A nanobody against the loops of a bacterial cupin

An aspartate, holding its negative charge in a loop just beyond a helix, is the most distinctive residue of this site on a bacterial cupin domain-containing protein. A tyrosine lies close by, and a neighboring loop offers a proline, two glycines, a leucine and another aspartate. All structures and binding effects described here are computed, not measured.

Target: MKSAGKSQFQAAELDAVVAKAKAQSDGYAAEILRSELLSVGLYTLPAGGLDDQTPHDEDEVYYTVRGRSMFAVDGREHTVRPGTLLFVPARAEHRFHDIEDELVLIVFWAPPEGTGAATGNQ

Starting nanobody: QVQLQESGGGLVQAGGSLRLSCAASGNTDDTIRMGWYRQAPGKEREFVAAIYINGVTNYADSVKGRFTISRDNAKNTVYLQMNSLKPEDTAVYYCASRFGRYWGQGTQVTVSS

Folding the sequences together gives this model.
Amino acid sequence: MKSAGKSQFQAAELDAVVAKAKAQSDGYAAEILRSELLSVGLYTLPAGGLDDQTPHDEDEVYYTVRGRSMFAVDGREHTVRPGTLLFVPARAEHRFHDIEDELVLIVFWAPPEGTGAATGNQ
Amino acid sequence: QVQLQESGGGLVQAGGSLRLSCAASGNTDDTIRMGWYRQAPGKEREFVAAIYINGVTNYADSVKGRFTISRDNAKNTVYLQMNSLKPEDTAVYYCASRFGRYWGQGTQVTVSS
């Protein structure tokens, strides 16, 4: 199969993305941008909420726009606050927990979310 | 994988009440967060309410104060009590888990004026 065509320029405003996501999907992972090599989404978790995600086949970066919590990854703990940047390699177990203030996170996936297993490996 | 079955929809006059149920079966790890979404004809599906296994809830602004989500963890069942219903609440209501990864078949709610 031939590769997809060249990706196009895309722009988004975070406030608008958040408002739409809260109305349509309770603010969880809404896709913001996608290209052949990466995708970007929004992920929100309410105060006191539970993160029930499972390991992904993509490398991930979380950028914390708002909120406070703890983050567990491969047996280690890290504090999350606005400005916290977290890299999670593919298939690593990870979980946000002890969410004190609603989390608003931008998530970057490489390759695009949902395509890691299909693109092969190593 | 979880299977979700809704019930309790129907026709009701404005100002009335209905209670929807969603029974979950299969993998209980898929029931940590359950919720309700709705879709009116010609409109996008919209979030209504969600509840976590620990009891934390979240509601869309359009239903706050009128709708109450609850769950019975022993029965793996989530309920949506809908009070003070308006014609604008007319929609197919879907139970979902894991932020909309798994969906039920939907139950029709029709609110007549």
């Amino acid at each position: 199969m031939k590769s997809a065509g060249k990706s196009q320029f895309q722009a988004a405003e975070l406030d608008a993305v958040v408002a739409k996501a809260k109305a349509q999907s309770d603010g969880y992972a809404a896709e913001i941008l996608r290209s052949e090599l990466l995708s970007v989404g929004l992920y929100t978790l309410p105060a006191g909420g539970l993160d029930d995600q499972t390991p992904h086949d993509e490398d991930e970066v979380y950028y914390t726009v708002r909120g406070r919590s703890m983050f567990a990854v491969d047996g280690r703990e890290h504090t999350v606050r606005p400005g916290t940047l977290l890299f999670v390699p593919a298939r690593a177990e990870h979980r946000f927990h002890d969410i004190e203030d609603e989390l608003v996170l931008i998530v970057f996936w490489a390759p695009p979310e949902g395509t890691g297993a299909a693109t092969g490996n190593q | 994988q979880v299977q979700l079955q809704e019930s309790g929809g129907g026709l009701v006059q404005a100002g009335g009440s209905l209670r929807l149920s969603c029974a979950a079966s299969g993998n209980t790890d898929d029931t940590i967060r359950m919720g309700w979404y709705r879709q009116a004809p010609g409109k996008e599906r919209e979030f209504v309410a969600a509840i976590y296994i620990n009891g934390v809830t979240n509601y869309a602004d359009s239903v706050k104060g009128r709708f109450t989500i609850s769950r019975d963890n022993a029965k793996n069942t989530v309920y949506l009590q809908m009070n003070s219903l308006k014609p604008e609440d007319t929609a197919v209501y879907y139970c979902a888990s894991r932020f909309g990864r798994y969906w039920g078949q939907g139950t029709q709610v029709t609110v007549s004026s």

Numbering runs sequentially along each chain, without an antibody scheme. The nanobody meets the target with its three CDR loops and with framework residues E44 and F47. Each trial changes the parent sequence, meaning the best design so far.

The first trial makes I53→N in CDR2, where the isoleucine only grazes target L50. The resulting binder is predicted to hold the target more loosely than the parent sequence. It has no reliable pose, and so slight a contact hardly explains the loss. The branched side chain may help shape the loop.

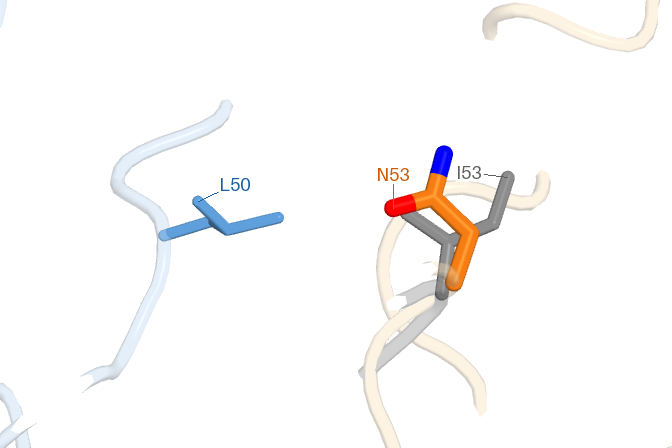
I53→N beside target L50, with the old side chain gray, the new one orange and target residues blue. Each close-up shows one of several predicted models, with close polar atoms joined by dashes; a bond that most other predictions lack is treated as absent in the text.

Next door, Y52→T replaces a ring that rests on target P46, G49 and L50. The predicted strength of binding shrinks. No dependable pose emerges, perhaps because threonine is too short to cover this stretch of loop.

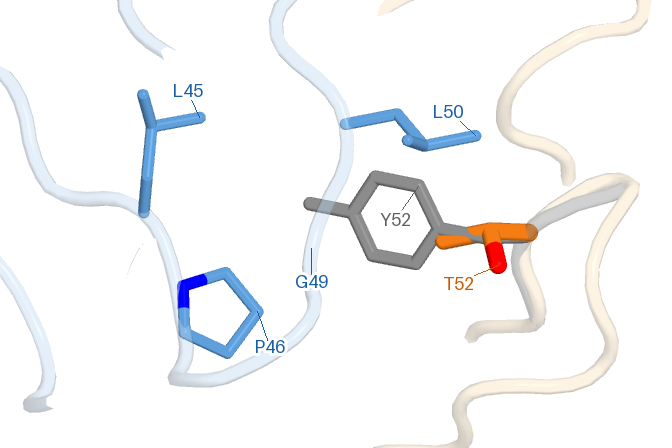
Y52→T laid onto the earlier pose, with target L45, P46, G49 and L50.

Y52→E, N54→Y and R98→T come together. Besides the ring, they replace CDR2's N54, which hydrogen-bonds to the backbone of target G48 and touches L50, and CDR3's R98, which bonds to the backbone of target D52. Predicted affinity goes down. The model cannot place this variant with confidence, and any of the three changes could be responsible.

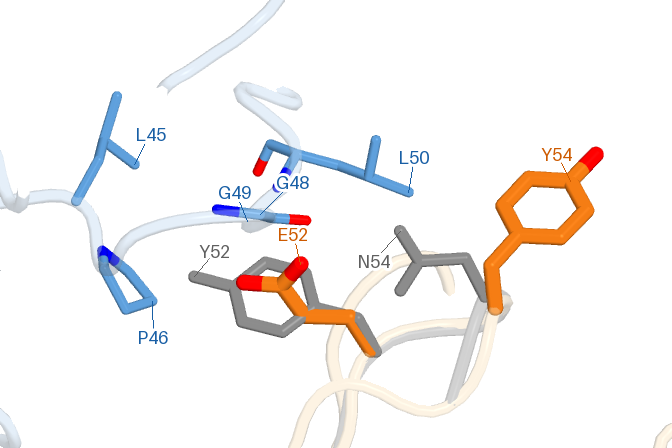
Y52→E and N54→Y laid onto the earlier pose, with target L45, P46, G48, G49 and L50.

V56→L enlarges a CDR2 residue lying against target G48, while R98→S shortens the arginine that reaches target D52. We would expect weaker binding than the parent's. The pose is uncertain, and crowding at the glycine or a missing hydrogen bond are both plausible causes.

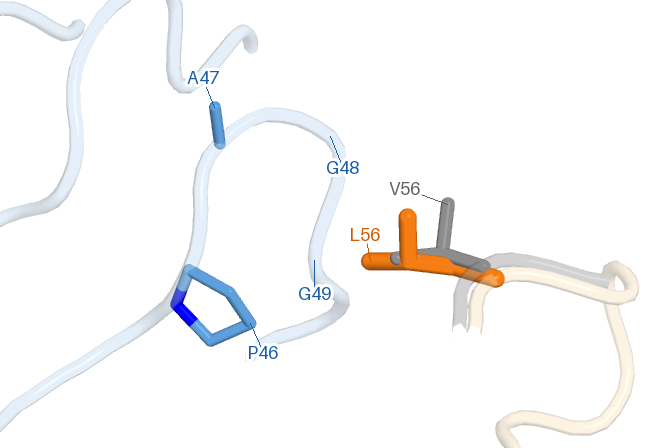
V56→L beside target P46, A47, G48 and G49.

The next trial combines R33→S, V56→W and N58→M. R33 in CDR1 forms a salt bridge with target D26, V56 meets G48, and N58 in CDR2 just brushes D26. This binder is modelled as looser than the parent. Without a settled pose, the lost charge cannot be separated from the added bulk.

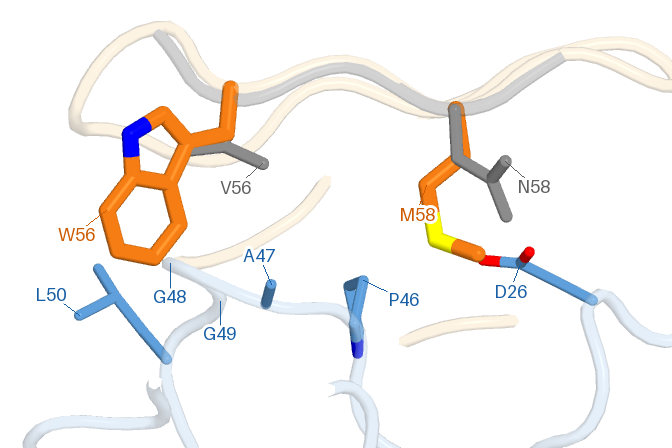
V56→W and N58→M laid onto the earlier pose, with target D26 and P46 through L50.

Y52→N and F99→M exchange two rings, the one over target P46, G49 and L50 and one in CDR3 that leans on target Y28. Computed binding weakens. No trustworthy pose results. Losing the ring at 52 could suffice, as with threonine, so methionine remains unjudged.

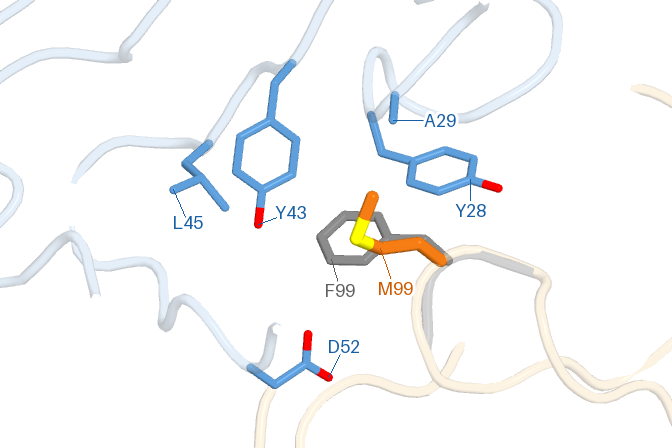
F99→M laid onto the earlier pose, with target Y28, A29, Y43, L45 and D52.

N54→D alters only the amide that bonds to the backbone of target G48. The affinity prediction drops, and the pose becomes doubtful. Aspartate has nearly the same shape but is charged and cannot donate a hydrogen bond, which suggests that this spot wants a neutral donor.

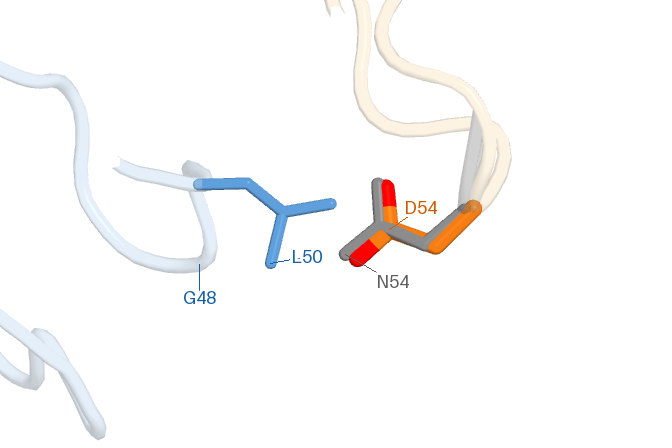
N54→D laid onto the earlier pose, with target G48 and L50.

N54→W puts a large ring in the same place, beside target G48 and L50. Binding is expected to fall short of the parent's. There is no firm pose. Tryptophan can donate a hydrogen bond, but probably not from where the compact amide does.

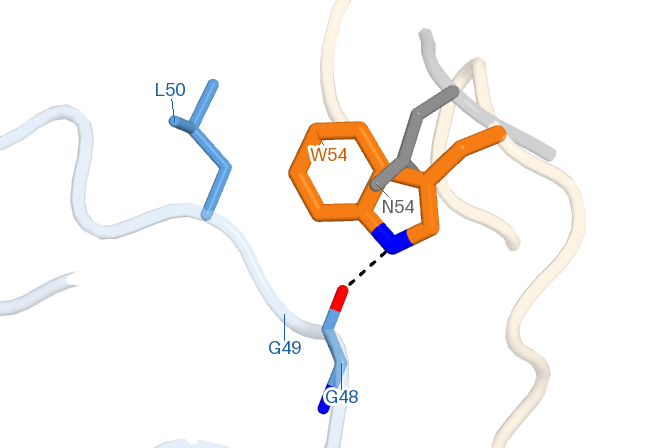
N54→W beside target G48, G49 and L50.

In CDR1, I32→Y changes a residue nestled against target L50 and D52. The result is a looser binder, by prediction. It finds no convincing placement, possibly because the longer, rigid ring does not fit the isoleucine's space.

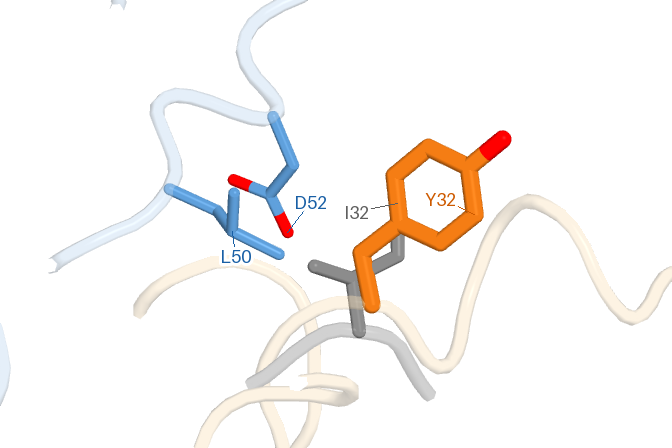
I32→Y beside target L50 and D52.

R33→I changes the salt-bridge partner of target D26 on its own. Modelled binding strength declines, and the pose is unresolved. A likely reason is that the aspartate now faces the binder without a compensating positive charge.

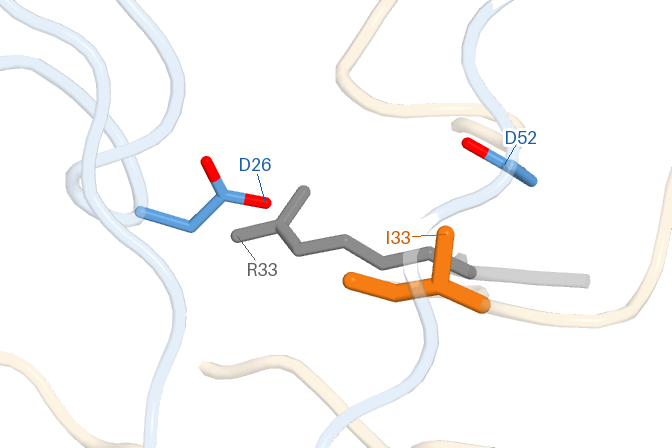
R33→I with target D26 and D52.

Y52→W offers a larger aromatic surface where tyrosine covers target P46, G49 and L50. Predicted affinity moves down, with no reliable pose. Aromatic character alone seems insufficient, and the double ring may be too wide.

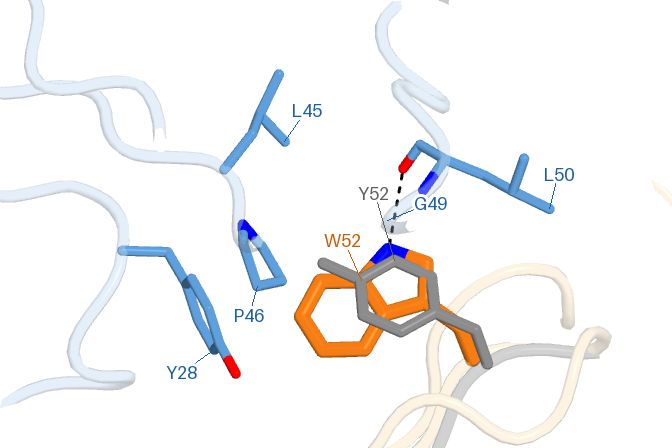
Y52→W with target Y28, L45, P46, G49 and L50.

I32→L, N54→R and F99→L are tried together, at positions touching target L50 and D52, G48 and L50, and Y28, respectively. We would expect this variant to bind less well than the parent, which is still the starting sequence. Its pose is uncertain too. Replacing N54 is a reasonable suspect, given the single changes there, but is not isolated.

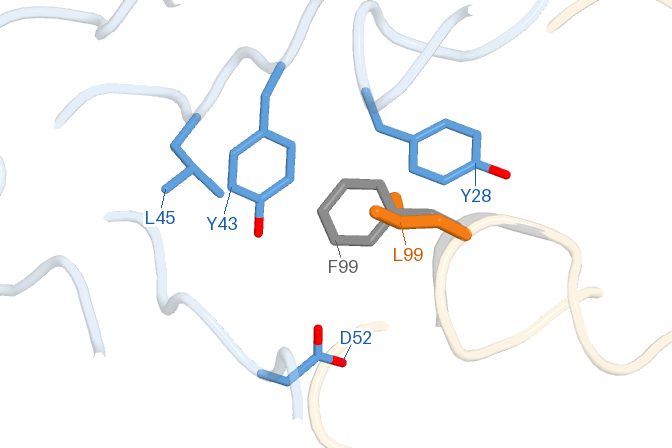
F99→L laid onto the earlier pose, with target Y28, Y43, L45 and D52.

Another trial joins D29→S, Y52→F and F99→L. D29 in CDR1 has no lasting contact with the target, Y52 lies over P46, G49 and L50, and F99 meets Y28. The resulting binder is predicted to be far tighter and becomes the parent sequence. F52 and L99 keep their predecessors' partners, and S29 likewise makes no steady contact, so the contacts do not explain the gain. Dropping the hydroxyl may suit the largely nonpolar surface under position 52, but none of the three changes can claim the credit alone.

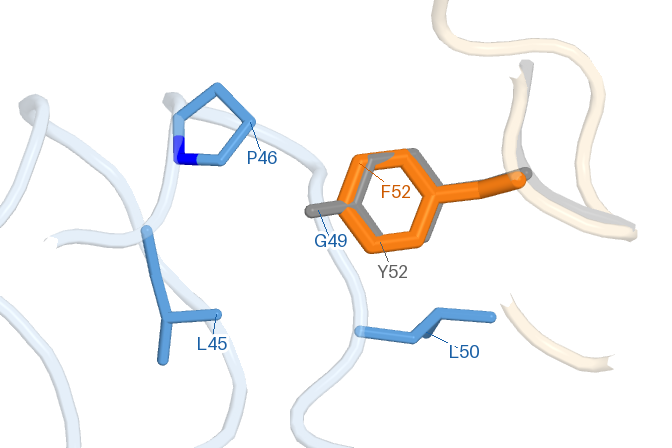
Y52→F beside target L45, P46, G49 and L50.

On this new parent, A50→F enlarges a CDR2 residue that touches target D26. The predicted strength of binding holds about level, and the change is not kept. The ring contacts target P46 as well as D26, so there seems to be room for it but little to gain.

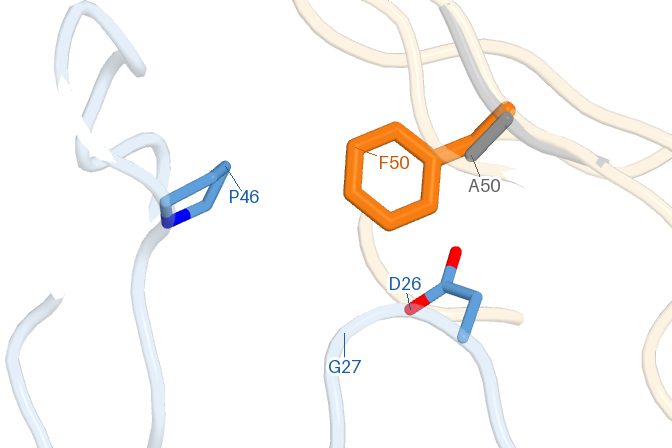
A50→F with target D26, G27 and P46.

L99→H changes the side chain resting on target Y28. Predicted affinity goes up, and the variant becomes the parent. Histidine still lies against Y28 and adds no new partner, leaving the reason open. A polar ring may suit a spot that has both a tyrosine and acidic residues nearby.

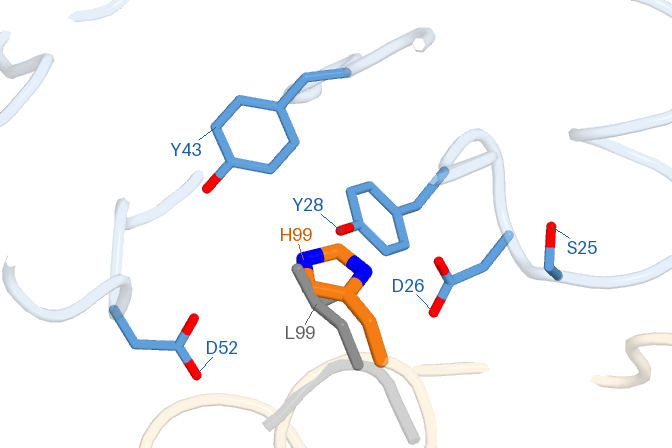
L99→H with target S25, D26, Y28, Y43 and D52.

I53→T and H99→R alter the light touch on target L50 and the contact with target Y28. We would expect stronger binding than the parent's, and both changes are kept. T53 still only grazes L50, and it retains the branching close to the backbone that asparagine lacked. R99 lies against target D26 and Y28 and hydrogen-bonds to the backbones of D26 and T44 and to the T44 side chain. Meanwhile the binder's R33 loses its contact and salt bridge with D26. R99 may be taking over as that residue's positive neighbor, and its new bonds are the likelier source of the gain, though the two changes are not tested apart.

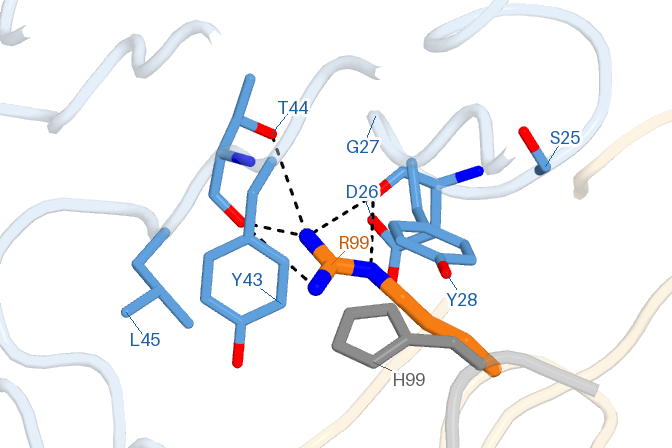
H99→R with target S25 through Y28 and Y43 through L45.

That variant is the best overall, with a confidently modelled interface and far stronger predicted binding than the start. It carries D29→S, Y52→F, I53→T and F99→R.

Final nanobody: QVQLQESGGGLVQAGGSLRLSCAASGNTSDTIRMGWYRQAPGKEREFVAAIFTNGVTNYADSVKGRFTISRDNAKNTVYLQMNSLKPEDTAVYYCASRRGRYWGQGTQVTVSS

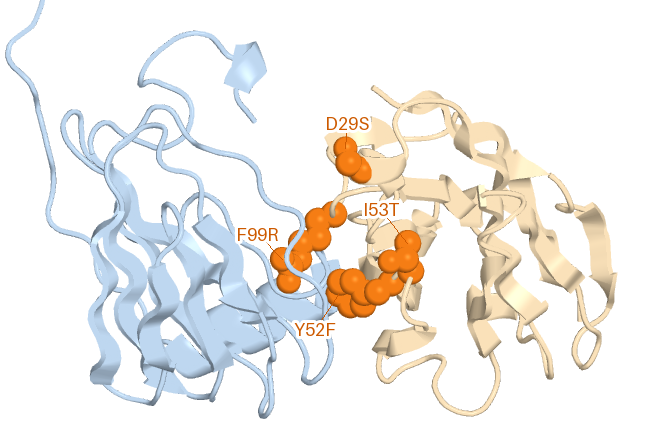
The final complex, with the target pale blue, the binder pale orange and the side chains that differ from the start as orange spheres.

On the target's P46 to D52 loop, the predictions favor a close fit: a single six-membered ring at binder position 52, phenylalanine in the best design, a small neutral amide at 54 for the G48 backbone, and isoleucine at 32 against L50. V56 and R98 also hold this loop and are best left in place, though they were only changed alongside other residues. Position 53 appears to prefer a branched side chain.

Around target D26, Y28 and T44, the predictions favor a long, positively charged hydrogen-bond donor at binder position 99. The binder's N58 also bonds to D26, while framework Y37, E44 and F47 hold target A23 through D26. They argue against tryptophan or threonine at 52, aspartate or tryptophan at 54, asparagine at 53, tyrosine at 32, and leaving target D26 without a nearby positive charge. Extra bulk at binder position 50 brings no predicted benefit.